Researcher: The target is a polymerase beta nucleotidyltransferase domain-containing protein.

Target sequence: MTCDSRVQPLLRNIVEQAKGDATILAVMLFGSTARGEQHPDSDVDICLVLEPGTYAPEVLMDTRLGYLAAFPADIQIFQQLPIYIRQRVLKEGKVLWCRDEDALYDLAWRTVQAFDDFKPLYDRYLDEVARDRP

Starting nanobody, numbered sequentially: QVQLQESGGGLVQAGGSLRLSCAASGRGFKIVVMGWFRQAPGKEREFVAAVLVSSGSTYNADSVKGRFTISRDNAKNTVSLQMNSLKPEDTAVYYCAALALSEETGSFDVYWGQGTQVTVSS

Modeller: Structures and the effects of replacements are all inferred by computation, not measured.

Researcher: The first candidate carries Ser54Tyr, in the binder's CDR2. What happens?

Modeller: It is predicted to bind much more weakly than the starting design. Serine hydrogen-bonds to target Asp102, whereas tyrosine leaves no reliable binding arrangement. The ring may be too large for that close polar contact.

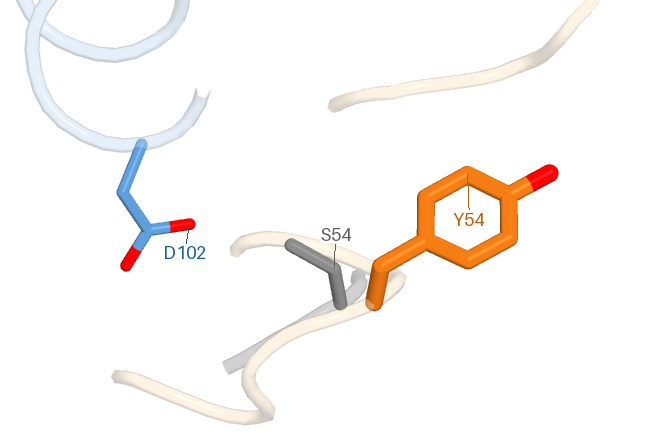
Ser54Tyr beside target Asp102, with the old side chain gray, the new one orange and target residues blue. In every panel, a dashed line is a polar contact in that particular model; the text goes by what most predictions agree on, which may be fewer bonds.

Researcher: And Gly106Arg, in CDR3?

Modeller: Predicted binding is greatly improved, making this the best design so far. Arginine keeps glycine's backbone hydrogen bond with target Val95 and adds packing against Lys94 and Val95. Its long side chain probably helps by covering this target strand.

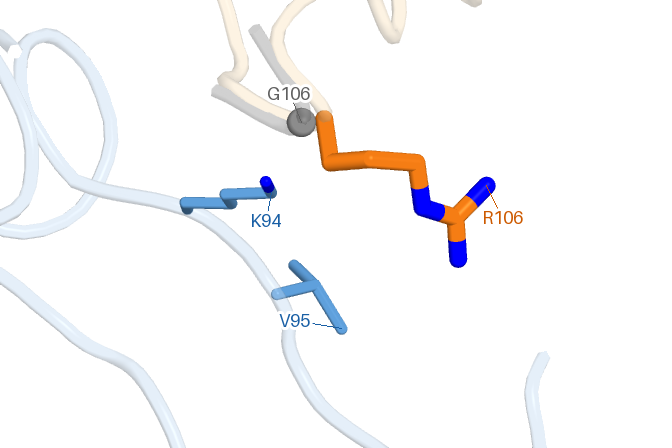
Gly106Arg with target Lys94 and Val95.

Researcher: What does adding Ser55Tyr in CDR2 do?

Modeller: This candidate is expected to be a weaker binder, so serine stays. Serine only grazes target Asp102 and tyrosine packs against it, but binder Trp112 loses its packing on target Asp116. The local gain may disturb the fit elsewhere.

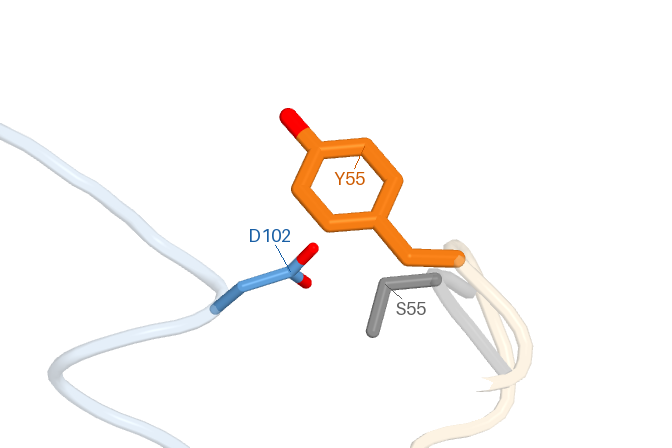
Ser55Tyr beside target Asp102.

Researcher: What about Leu52Tyr and Tyr59Phe in CDR2, together with Leu99Thr and Asp109His in CDR3?

Modeller: Predicted binding is sharply reduced, and none is kept. Beforehand, binder Leu52 rests on target Asp102, Tyr59 hydrogen-bonds to target Asp106, Leu99 packs against target Ala108 and Trp109, and Asp109 forms a salt bridge with target Lys91. The candidate cannot be placed reliably, and no single replacement can be blamed.

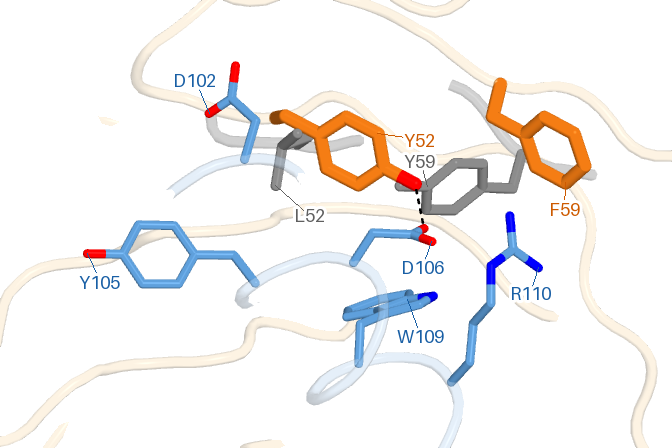
Leu52Tyr and Tyr59Phe with target Asp102, Tyr105, Asp106, Trp109 and Arg110.

Researcher: How does Arg106Glu in CDR3 fare?

Modeller: It is predicted to bind more weakly, so arginine remains. Glutamate preserves the backbone bond with target Val95 and the packing on Lys94, but stops packing against Val95. A charge opposite to the lysine's apparently does not compensate.

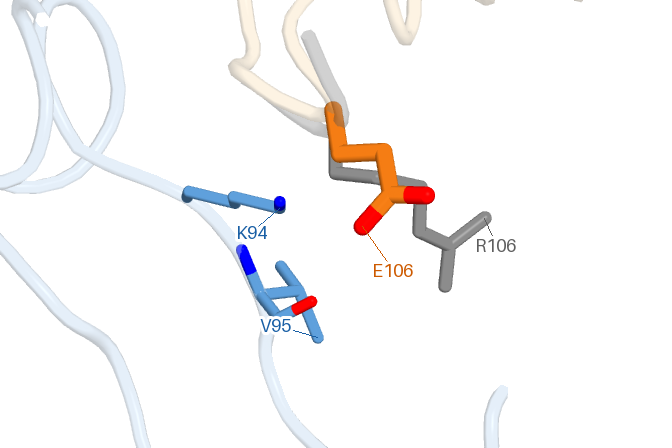
Arg106Glu with target Lys94 and Val95.

Researcher: And Leu52Gln, in CDR2?

Modeller: It is predicted to bind more tightly and becomes the best design so far. Both side chains lie against target Asp102, while binder Lys30 gains a hydrogen bond to target Tyr105. A polar amide plausibly suits this acidic patch better than leucine does.

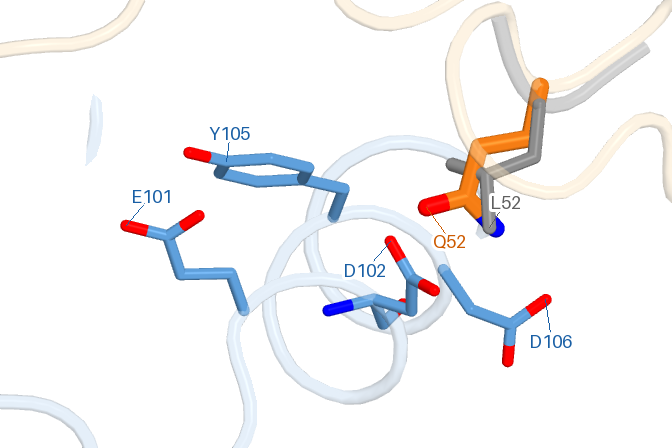
Leu52Gln among target Glu101, Asp102, Tyr105 and Asp106.

Researcher: What follows from Ser107Asn in CDR3?

Modeller: Predicted binding is essentially unchanged, and the candidate is set aside. Serine skims the target, whereas asparagine hydrogen-bonds to the backbone of target Lys91 and Gly93 and packs against Lys91. Binder Arg106 also gains a bond to target Val95's backbone. These contacts do not explain the flat outcome.

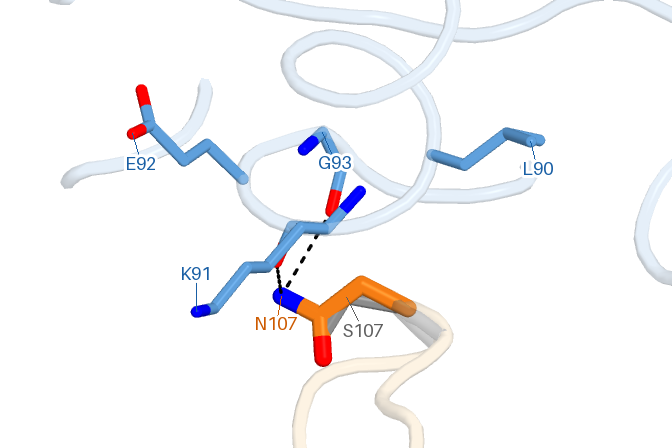
Ser107Asn with target Leu90, Lys91, Glu92 and Gly93.

Researcher: And Asp109Asn, in the same loop?

Modeller: It is expected to bind about as well, and is not adopted. The neutral amide gives up aspartate's salt bridge and hardly reaches target Lys91, suggesting that this charge pair contributes little.

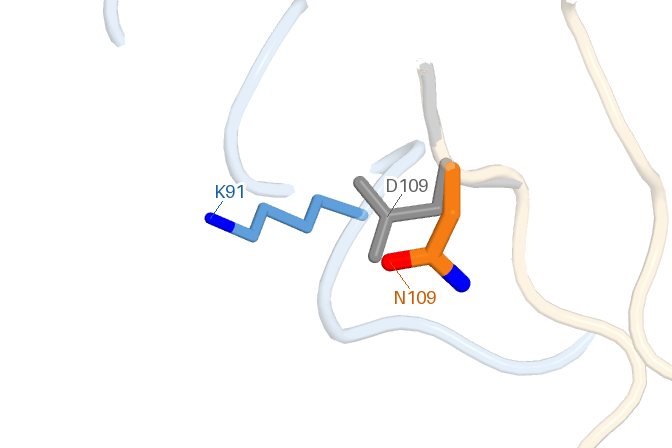
Asp109Asn beside target Lys91.

Researcher: What about Val32Leu, in CDR1?

Modeller: The candidate is much less likely to bind, by the model, so valine stays. Either residue packs against target Tyr105, but binder Lys30 loses its bond to that tyrosine, and binder Phe37 loses its packing on target Asp116. The longer side chain may shift how the nanobody sits.

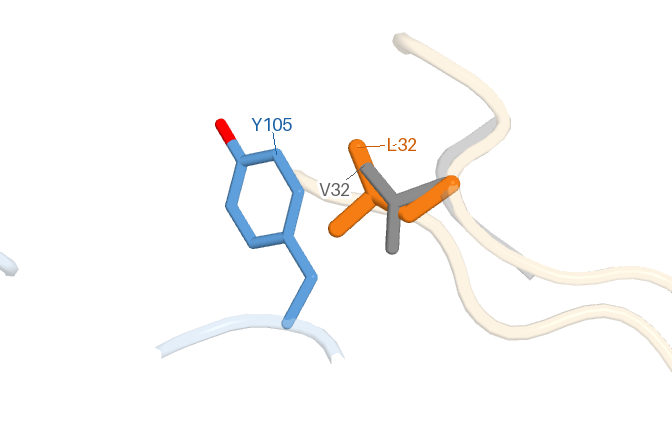
Val32Leu against target Tyr105.

Researcher: Suppose Val33Thr in CDR1 comes with Leu101Trp, Ser107Asn and Asp109Asn in CDR3?

Modeller: This is expected to be a stronger binder, and all four enter the best design so far. Threonine keeps valine's packing on target Trp109. Tryptophan lies against target Val95, whereas leucine met target Tyr105. Binder Asn107 again bonds to the backbone of target Lys91 and Gly93, and Asn109 forfeits the salt bridge.

Elsewhere, binder Gln52 and Arg106 trade packing for hydrogen bonds, to target Asp102 and Val95's backbone respectively, and binder Lys30 loses its salt bridge with target Glu101. Each asparagine made little difference alone, so the gain could come from the other replacements or from the combination.

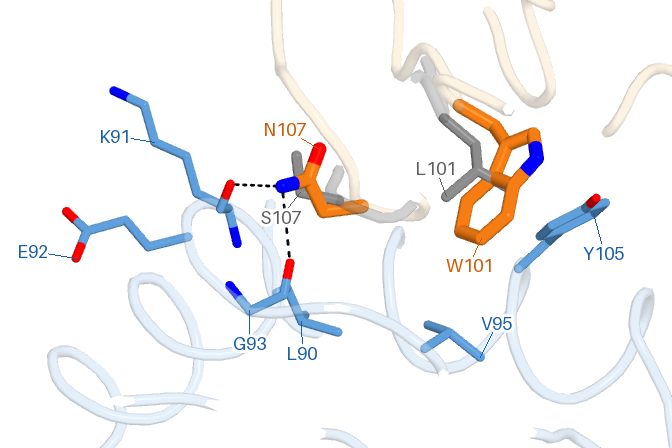
Ser107Asn and Leu101Trp with target Leu90 through Gly93, Val95 and Tyr105.

Researcher: From there, what does Ala50Thr do in CDR2?

Modeller: Predicted binding falls steeply, so alanine is retained. Its methyl group rests on target Trp109, and with threonine no dependable complex emerges. There may be no room for a branched side chain beside that ring.

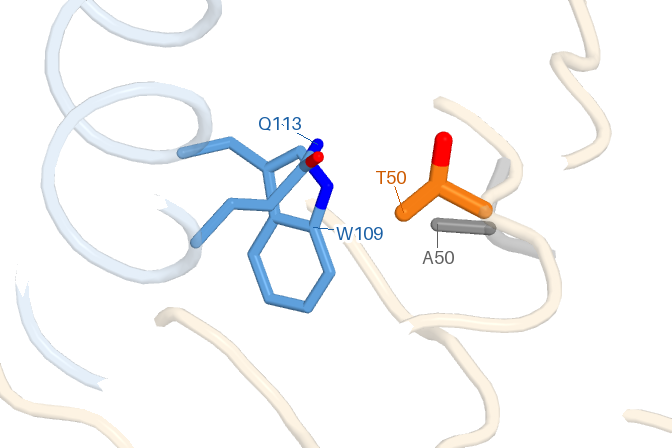
Ala50Thr laid onto the earlier design's pose, with target Trp109 and Gln113.

Researcher: And Asn107Ile, in CDR3?

Modeller: It is expected to be a far weaker binder and is dropped. Its placement is uncertain, but isoleucine's side chain cannot make asparagine's hydrogen bonds to the backbone of target Lys91 and Gly93. Since serine is also tolerated, the trouble may be branched, nonpolar bulk more than missing bonds.

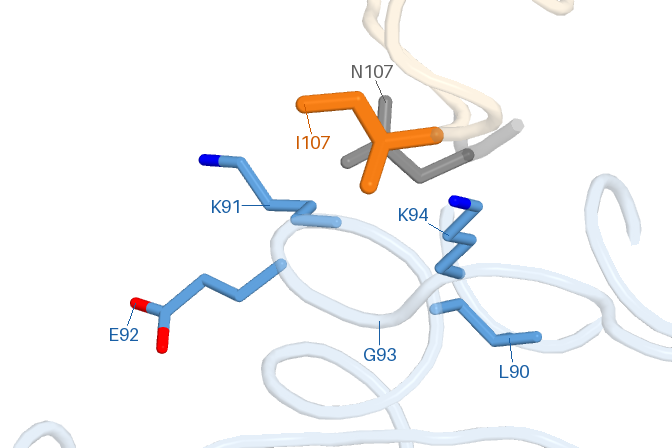
Asn107Ile with target Leu90 through Lys94.

Researcher: How about Thr105Arg, also in CDR3?

Modeller: Predicted binding stays about level, and threonine remains. Threonine only brushes target Gly93 and Lys94, and arginine just as lightly meets those and Lys91, so this position seems peripheral.

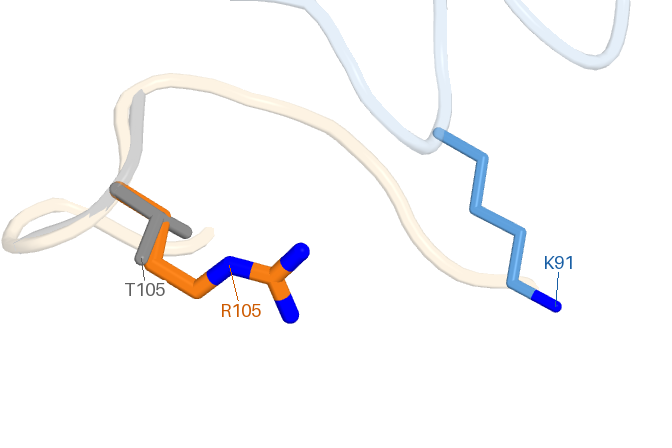
Thr105Arg near target Lys91.

Researcher: What happens with Ser55Gly in CDR2?

Modeller: It is about as likely to bind, by the model, and is not carried forward. Serine's faint contact with target Asp102 disappears, as does binder Gln52's hydrogen bond to that residue. Neither appears essential.

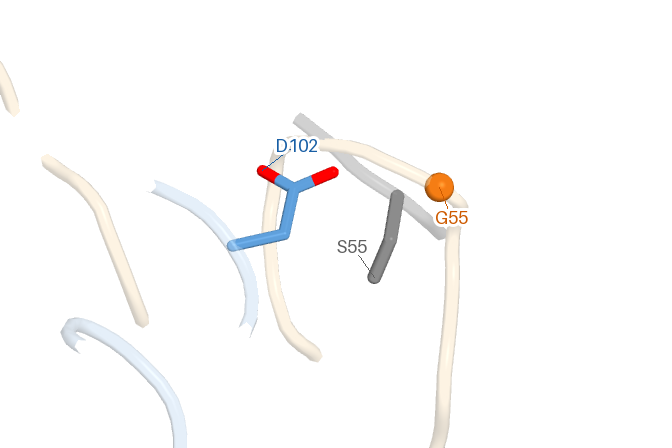
Ser55Gly near target Asp102.

Researcher: And Phe108His, in CDR3?

Modeller: It is predicted to bind far more weakly, so phenylalanine stays. Phenylalanine nestles among target Leu90, Leu104, Tyr105 and Ala108, with a backbone hydrogen bond to Leu90. Histidine yields no trustworthy placement, probably because its smaller, polar ring suits this hydrophobic pocket poorly.

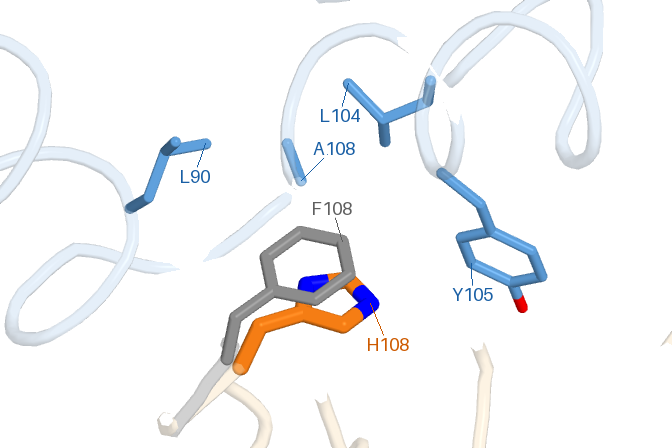
Phe108His laid onto the earlier design's pose, with target Leu90, Leu104, Tyr105 and Ala108.

Researcher: What does Arg106Leu do in that loop?

Modeller: Predicted binding is greatly reduced, and arginine is kept. Arginine packs against target Lys94 and bonds to Val95's backbone through both its backbone and its side chain. Leucine scarcely meets Val95, and binder Gln52 loses its bond to target Asp102. Hydrophobic bulk seems unable to preserve the strand pairing.

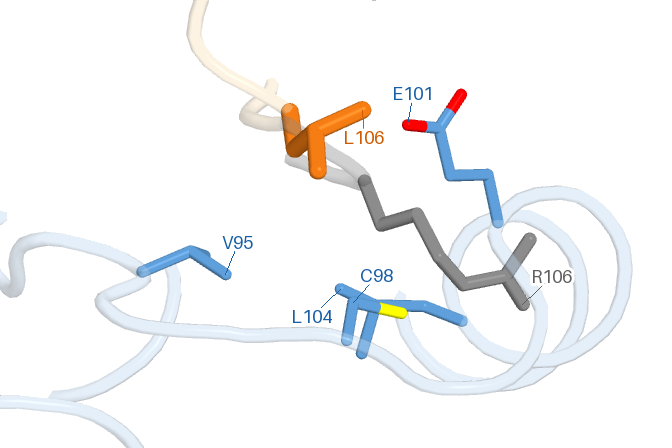
Arg106Leu, with the old binder laid onto the new pose, near target Val95, Cys98, Glu101 and Leu104.

Researcher: And Tyr59Arg, in CDR2?

Modeller: Predicted binding is roughly unchanged, so tyrosine stays. Tyrosine hydrogen-bonds to target Asp106 and packs against Asp106, Trp109 and Arg110. Arginine bonds to target Gln113 instead and lies against Arg110 despite their like charges, while binder Ala97 gains packing on target Trp109. Gains and losses may cancel.

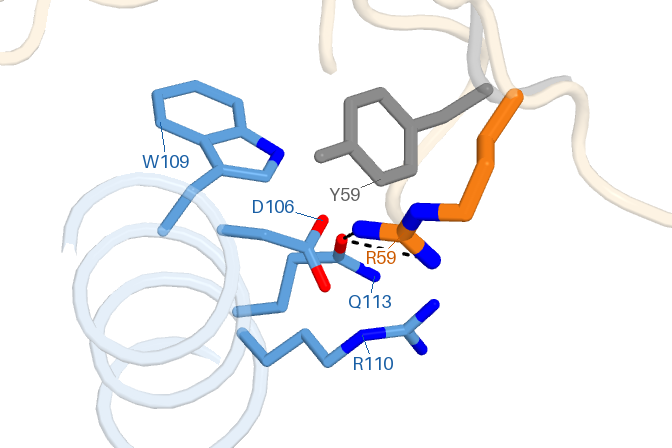
Tyr59Arg with target Asp106, Trp109, Arg110 and Gln113.

Researcher: Which design is best overall?

Modeller: The one carrying Val33Thr, Leu52Gln, Leu101Trp, Gly106Arg, Ser107Asn and Asp109Asn, which is predicted to bind much more tightly than the starting nanobody.

Its sequence: QVQLQESGGGLVQAGGSLRLSCAASGRGFKIVTMGWFRQAPGKEREFVAAVQVSSGSTYNADSVKGRFTISRDNAKNTVSLQMNSLKPEDTAVYYCAALAWSEETRNFNVYWGQGTQVTVSS

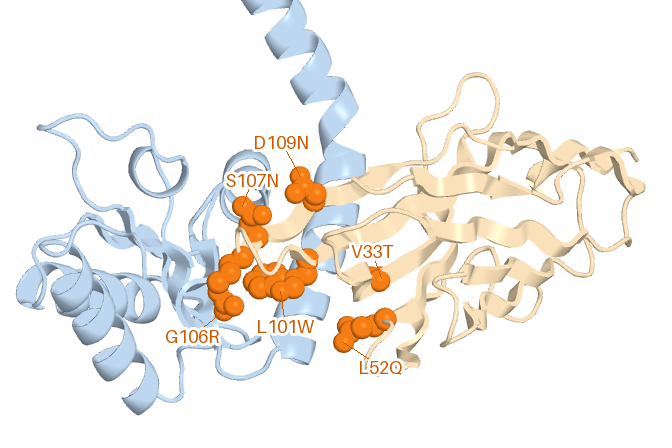
The final complex, with the target pale blue, the binder pale orange and side chains that differ from the start as orange spheres.

Researcher: What does this target want from a binder?

Modeller: The predictions favor a CDR3 that pairs with the target's backbone and fills its hydrophobic pocket. That means arginine at binder position 106 along target Lys94 and Val95, a small polar residue at binder position 107, and phenylalanine at 108. Binder Thr33, Phe37, Phe47, Ala50, Tyr59 and Leu99 surround Trp109 on the target's helix, while the binder's polar Gln52 and Ser54 meet target Asp102.

They disfavor extra bulk at binder positions 32, 50, 54 and 55, glutamate or leucine at 106, isoleucine at 107 and histidine at 108. Binder positions 59, 105 and 109 look more forgiving, and an added hydrogen bond or salt bridge does not by itself ensure tighter predicted binding.